# Redesigning a minibinder against a Paenibacillus histidine kinase protein

A phenylalanine beside a cysteine marks this largely helical site on the target, a signal transduction histidine kinase internal region domain-containing protein from Paenibacillus oryzisoli. A 63-residue minibinder meets the site with two helices. None of these binders has been made or tested, and all structures and outcomes are computed.

Target sequence, possibly a single domain: MVVALSRLFQLGLNKGQEVTTLEKELQHVRQYLELQMFCYERLFTFEIEVSEEDLLTLPVPRIMLQPLVENSILHGFDLMDSGGLINIRVERSSDREFCMIRVRDNGSGMDASEVSSKGERSNDGGYAIGNLISRLQLYYGDRAELRLDSAPDQGVTATITLPLEGEMQHVRS

Starting binder: DDIRIELYIYEINSLIKIYLQLARKFKKSKNKEKKKKFKELMVVYAEQLVELIKEFIEFLKEQ

Folding the sequences together gives this model.
Amino acid sequence: MVVALSRLFQLGLNKGQEVTTLEKELQHVRQYLELQMFCYERLFTFEIEVSEEDLLTLPVPRIMLQPLVENSILHGFDLMDSGGLINIRVERSSDREFCMIRVRDNGSGMDASEVSSKGERSNDGGYAIGNLISRLQLYYGDRAELRLDSAPDQGVTATITLPLEGEMQHVRS
Amino acid sequence: DDIRIELYIYEINSLIKIYLQLARKFKKSKNKEKKKKFKELMVVYAEQLVELIKEFIEFLKEQ
């Protein structure tokens, strides 16, 4: 638990860079989830599964996963006392050209209007999902995607699809 | 640039939220061991927040 903060410190010492590795992003979200499990005693548990370890070195945008799991904890499990589950699964696409990162929860879910409005509600730019969508479009154009699949009482599945080859565009160095 | 500023702001806000969450748990906890752990975590996250703010200030000066 206490060791988790040193990894956040290391990420900050990267001088606010926009890019990290998938391994570091997973370490960051793991530490966040462990802290939240401690704070919310027995509300939820989580699993992180990586099907191919060579995916861990993939360059990825920073701060992709925490916004997704925050929504599960703060909103998806809002009416639950226990039994929440967050699963993060990383795998290569069947055509082997993409890395797919699925963040799934078993919370209350969203109806279709909530799904469509998720990235569009902020006037001040403080909404992390919308920010992530904009960054993916900027960095990858049409080669990356964030997709949300949900229905009431069926949880939320967020799928980030990233190309395995090609450089991110417009990254400041 | 605006993206890096937004990332700093997100991270700072995240640390502030975590700190306040820990402070509320510290105040409400009756268990001596948990209360001690919440306090230790508050110190750790406060130190990280200070370091992140220093880094942000240096970044802004370079802009």

## Design 1: I18G

Binder I18, on helix 1, rests against target Y32 and L35. With glycine here, predicted binding deteriorates sharply relative to the start.

G18 keeps no lasting contact. Glycine probably leaves a hydrophobic gap and may also loosen the helix, so I18 stays.

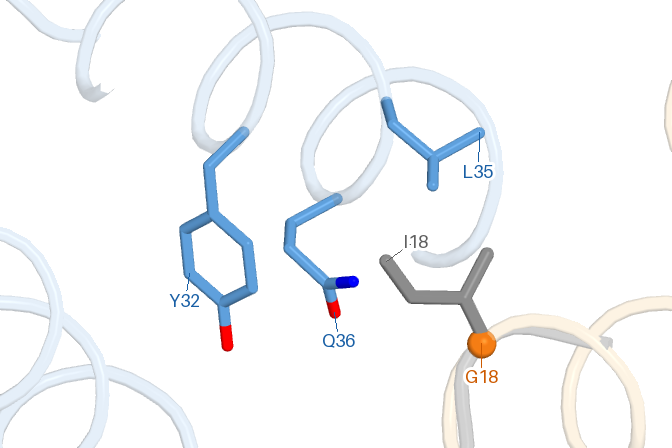
I18G near target Y32, L35 and Q36, with the old side chain gray, the new residue orange and target residues blue. Throughout, dashed lines are the polar contacts of just the one model drawn; some don't hold up in repeat predictions, and the text doesn't count them.

## Design 2: L41A

Binder L41, on helix 2, touches target M1 and F38. The computed call on L41A: far worse.

Alanine only grazes target L5, and binder Y10 stops packing against target Q66. A methyl group seems too short to replace leucine, which is kept.

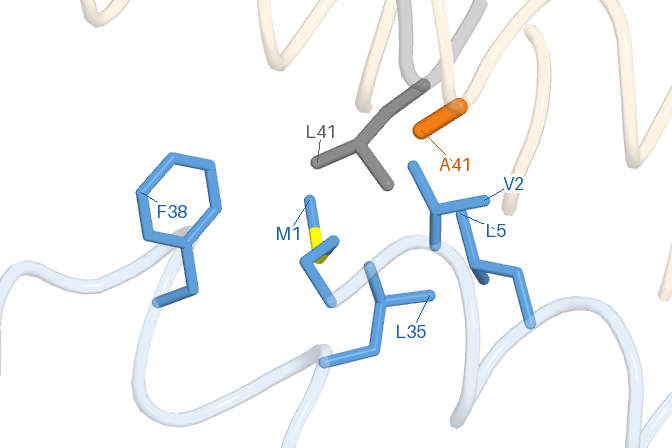
L41A near target M1, L5, L35 and F38.

## Design 3: Q48D

Binder Q48 lies against target F9. Q48D has a roughly neutral influence on predicted binding.

Aspartate gives up F9 for a salt bridge to target R7, apparently an even trade. It is not carried forward.

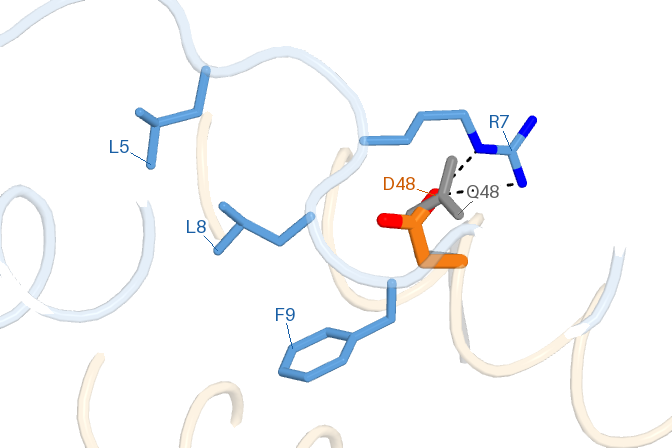
Q48D near target L5, R7, L8 and F9.

## Design 4: Q21E and Y45F

Binder Q21 hydrogen-bonds to target Q36 and touches C39, while binder Y45 meets target L5, L8 and L35. The predicted consequence of Q21E with Y45F is greatly weakened binding.

E21 merely brushes target Y40, and F45 keeps L8 and L35 but loses L5. Either the new charge or the missing hydroxyl could be responsible. Both substitutions are dropped.

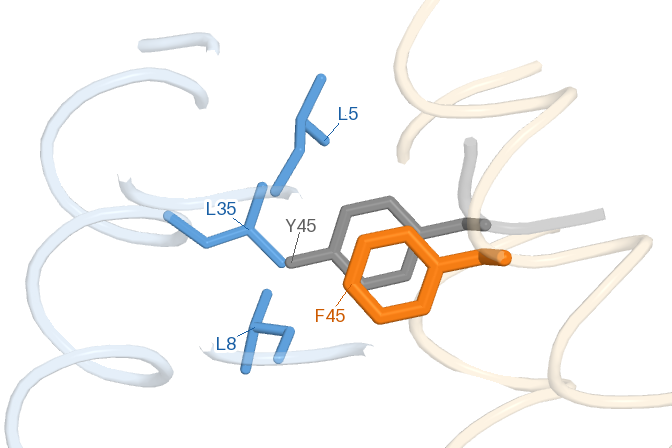
Y45F near target L5, L8 and L35.

## Design 5: I3G and E55M

Binder I3 sits against target E18, R135 and L138, and binder E55 hydrogen-bonds to the target backbone at K15 and G16. The I3G, E55M variant is predicted to underperform the best design so far.

G3 only skims its former partners, while M55 touches K15 without the hydrogen bonds. Either loss could matter, and neither substitution is kept.

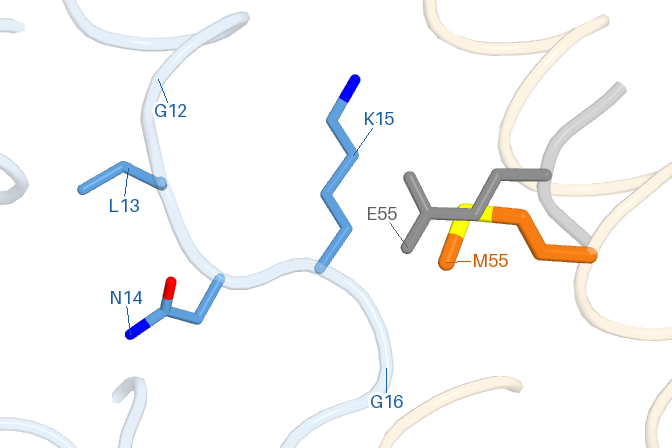
E55M beside the target stretch from G12 to G16.

## Design 6: Q21L

Leucine replaces binder Q21, the partner of target Q36 and C39. Relative to the best design so far, predicted binding improves.

L21 loses the Q36 hydrogen bond but nestles against C39 and Y40, and binder F38 now reaches target C39 too. A cysteine and an aromatic ring plausibly prefer a nonpolar neighbor. Q21L is carried forward.

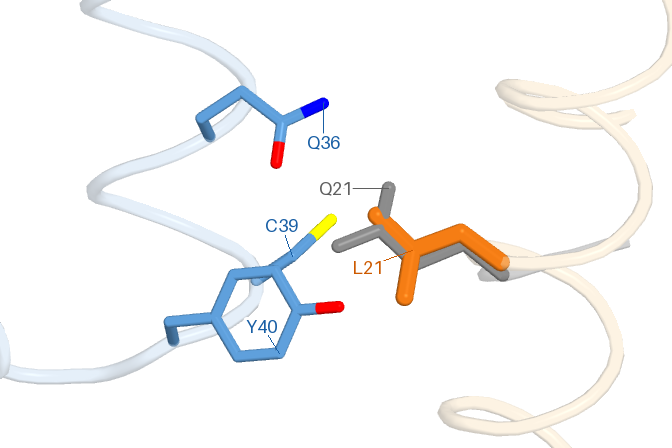
Q21L near target Q36, C39 and Y40.

## Design 7: K37W and F38M

Binder K37 and F38 both touch the target's own F38, and binder F38 also meets target C39. The computed call on K37W with F38M: essentially no difference.

The binder shifts, W37 adds target M1, and M38 loses C39. Both still cover target F38, so gains and losses may cancel. Neither is adopted.

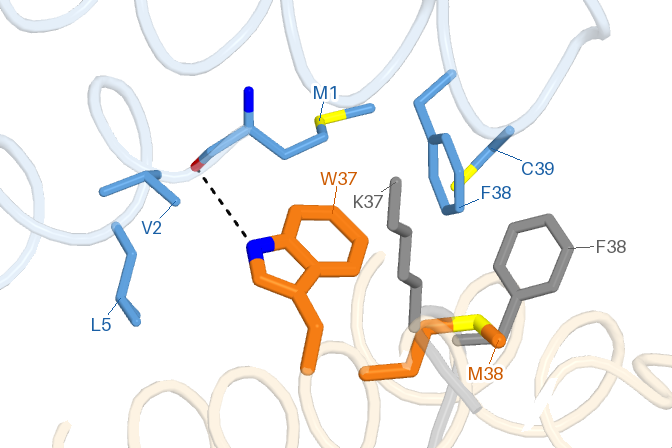
K37W and F38M near target M1, F38 and C39.

## Design 8: L7E

Binder L7 fits among target E18, I63 and R135. L7E, within this binding region, strongly disfavors binding in the prediction.

The binder shifts, and E7 hydrogen-bonds to target Y139 but loses I63 and lies near the negative E18. Repulsion and lost hydrophobic contact probably outweigh the new bond. L7 stays.

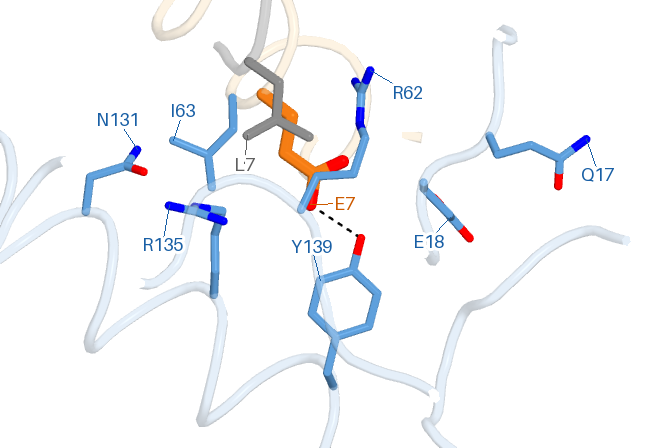
L7E near target E18, I63, R135 and Y139.

## Design 9: L7K and L22F

Binder L7 contacts target E18, I63 and R135, whereas binder L22 hardly reaches target L35 and C39. The expected consequence of L7K with L22F is much weaker binding.

The variant cannot be placed reliably on the target, so contacts offer no explanation. Both leucines remain.

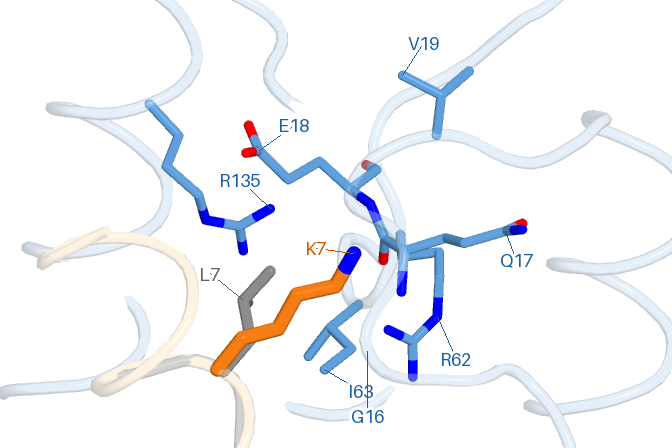
L7K laid onto the earlier design's pose, near target E18, R62, I63 and R135.

## Design 10: L7K and V44T

L7K, at the same position among target E18, I63 and R135, now accompanies V44T, where the binder's valine touches target L5. This variant's predicted binding falls far below that of the best design so far.

K7 retains R135 but lies near the positive target R62, and T44 has no stable partner. V44T may contribute, but with acidic and basic target residues around it, binder position 7 seems to suit neither charge. The pair is discarded.

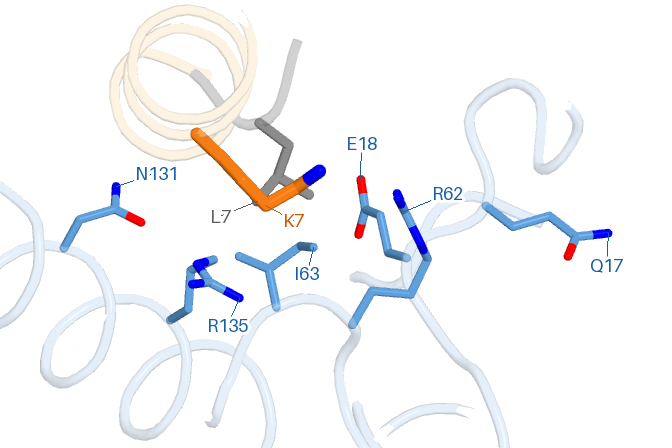
L7K near target E18, R62, I63 and R135.

## Design 11: E55S

In the best design so far, binder E55 simply leans on target K15. With E55S, predicted binding persists almost unchanged.

Serine also touches K15, suggesting that glutamate's length and charge matter little here. That hints at I3G as the costlier part of design 5, without proving it. E55 is retained.

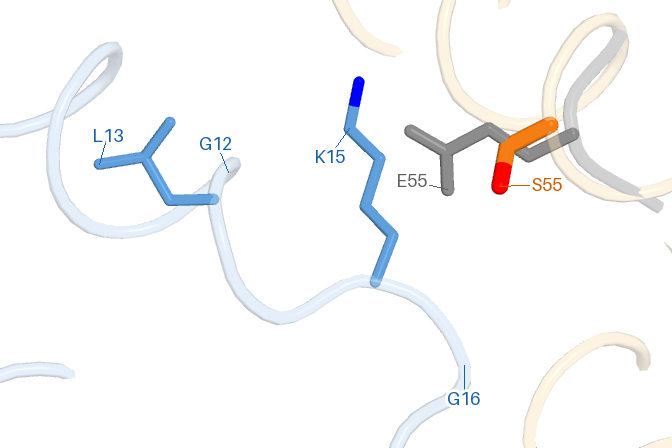
E55S near target G12, L13, K15 and G16.

## Design 12: D1E and L21K

Binder D1 forms a salt bridge with target R172, and binder L21 covers target C39 and Y40. The computed call on D1E with L21K: far worse.

E1 holds no steady contact. K21 keeps leucine's partners and hydrogen-bonds to target Q36 and Y40, but binder K17 loses its salt bridge to target E70. The lost bridges, or the cost of partly burying a charge, may outweigh those bonds. Neither substitution survives.

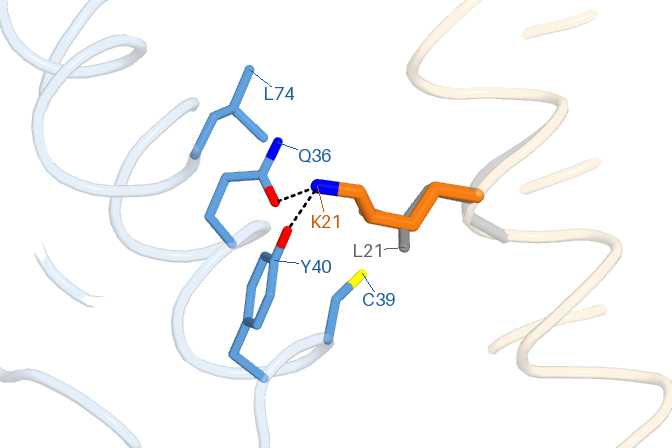
L21K near target Q36, C39, Y40 and L74.

## Design 13: L21E and F38I

Binder L21 touches target C39 and Y40, and binder F38 touches target F38 and C39. Together, L21E and F38I are predicted to strongly disfavor binding.

No trustworthy bound arrangement emerges to explain this, and both are dropped. Every design with a charge at position 21 fares badly, though each also carries another substitution.

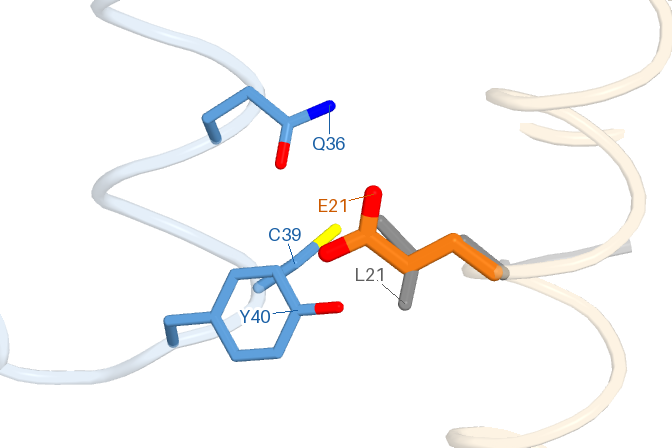
L21E laid onto the earlier design's pose, near target Q36, C39 and Y40.

## Design 14: E47A and L52N

Binder E47 just brushes target F9, and binder L52 has no consistent target partner. The predicted consequence of E47A with L52N is strengthened binding.

Neither new residue makes a steady contact in this model, although binder K34 gains packing against target E41. The contacts do not clearly explain the improvement. Both substitutions are carried forward.

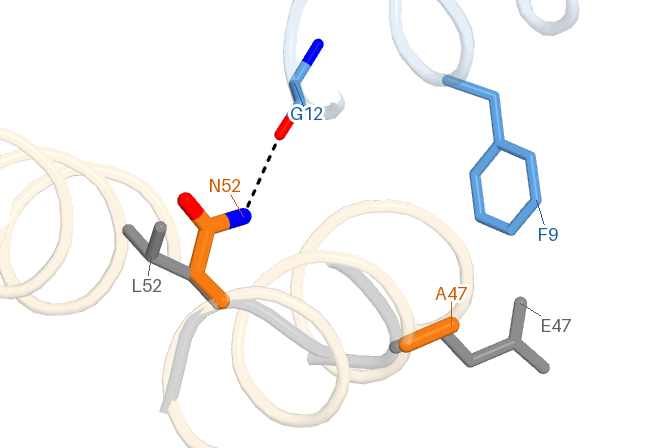
L52N and E47A near target F9 and G12.

## Design 15: E6N and L22H

Binder E6 hydrogen-bonds to target N131, while binder L22 grazes target L35 and C39. The E6N, L22H variant is predicted to underperform the best design so far by a wide margin.

H22 settles against L35 and C39, but N6 loses N131. Binder Y10 also loses its hydrogen bond to target Q66, and binder K17 its bridge to target E70. Those losses, or a polar ring against nonpolar residues, could be the cause. Neither substitution is kept.

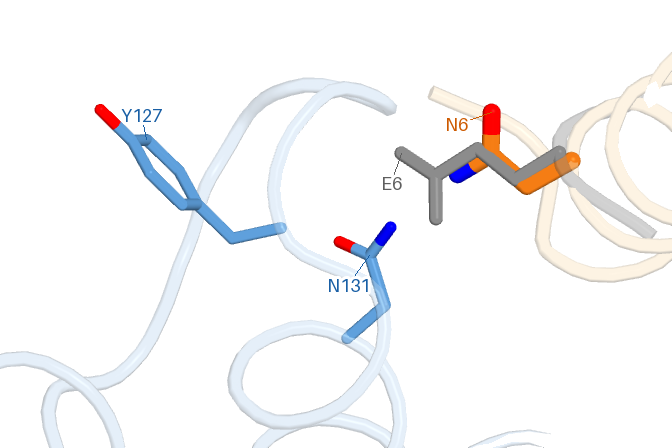
E6N near target Y127 and N131.

## Design 16: K34R and Q48L

Binder K34 forms a salt bridge with target E41, and binder Q48 rests on target F9. With K34R and Q48L, predicted binding improves over the best design so far.

R34 keeps the bridge, touches target F38 and hydrogen-bonds to its backbone. L48 spreads across target F9, G12 and L13. Arginine's reach and leucine's nonpolar surface could each help, but their effects cannot be separated. Both are carried forward.

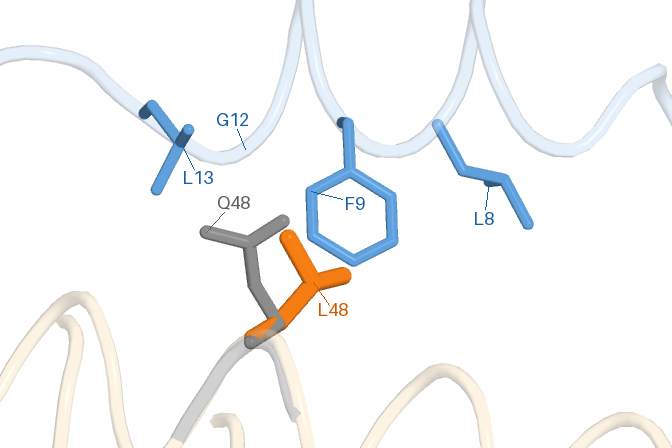
Q48L near target L8, F9, G12 and L13.

## Design 17: D1K and E11Q

Binder D1 now only skims target R172, while binder E11 touches target I63 and forms a salt bridge with R62. The computed call on D1K with E11Q: about the same.

K1 has no steady partner and Q11 loses the bridge, but binder D2 gains one with target R172, perhaps compensating. Neither substitution is adopted.

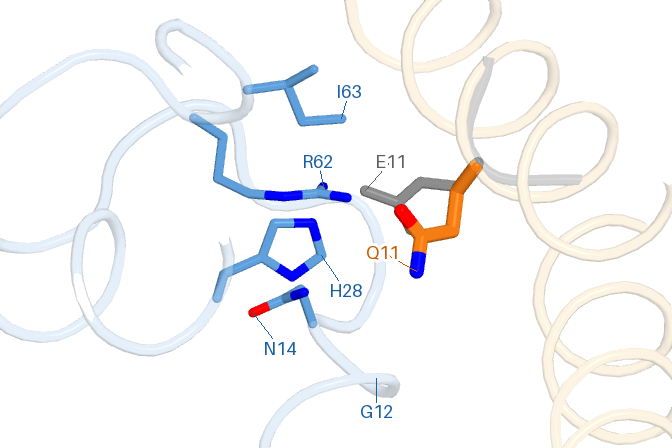
E11Q near target G12, H28, R62 and I63.

## The resulting binder

Design 16 is the best overall, combining Q21L, K34R, E47A, Q48L and L52N. Its predicted binding is far better than the start's, and its interface is modelled with confidence. In this complex, binder A47 touches target F9, and binder N52 hydrogen-bonds to the backbone of target G12.

Final sequence: DDIRIELYIYEINSLIKIYLLLARKFKKSKNKERKKKFKELMVVYAALLVENIKEFIEFLKEQ

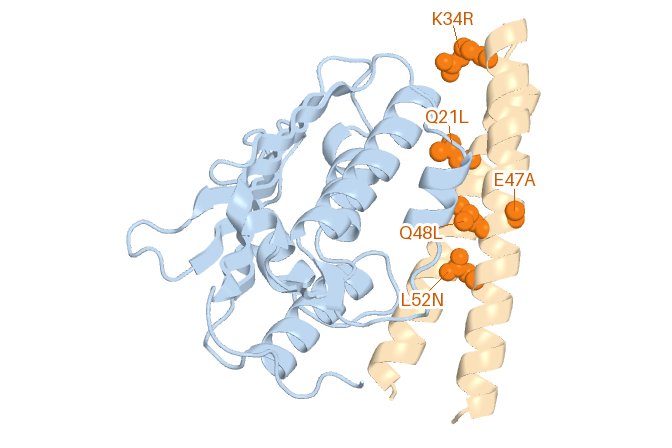
The final complex, with the target pale blue, the binder pale orange and side chains that differ from the start as orange spheres.

## What this target wants from a binder

The predictions favor substantial nonpolar side chains along both binder helices: L7 against target I63 and R135, I18 against target Y32 and L35, L21 against target C39 and Y40, and L41 against target F38.

Less directly, because these positions change only in pairs, they favor arginine at binder position 34 near target E41, leucine at 48 over target F9, and alanine at 47 with asparagine at 52. Similar evidence supports keeping the bulk of binder I3 and the hydrogen bond from binder E6 to target N131. Binder positions 11, 37 and 55 appear more tolerant.

The predictions argue against shrinking binder I18 or L41, and against a charge at position 7 or, less certainly, 21. At those last two positions, they favor nonpolar packing even over charged side chains that add hydrogen bonds.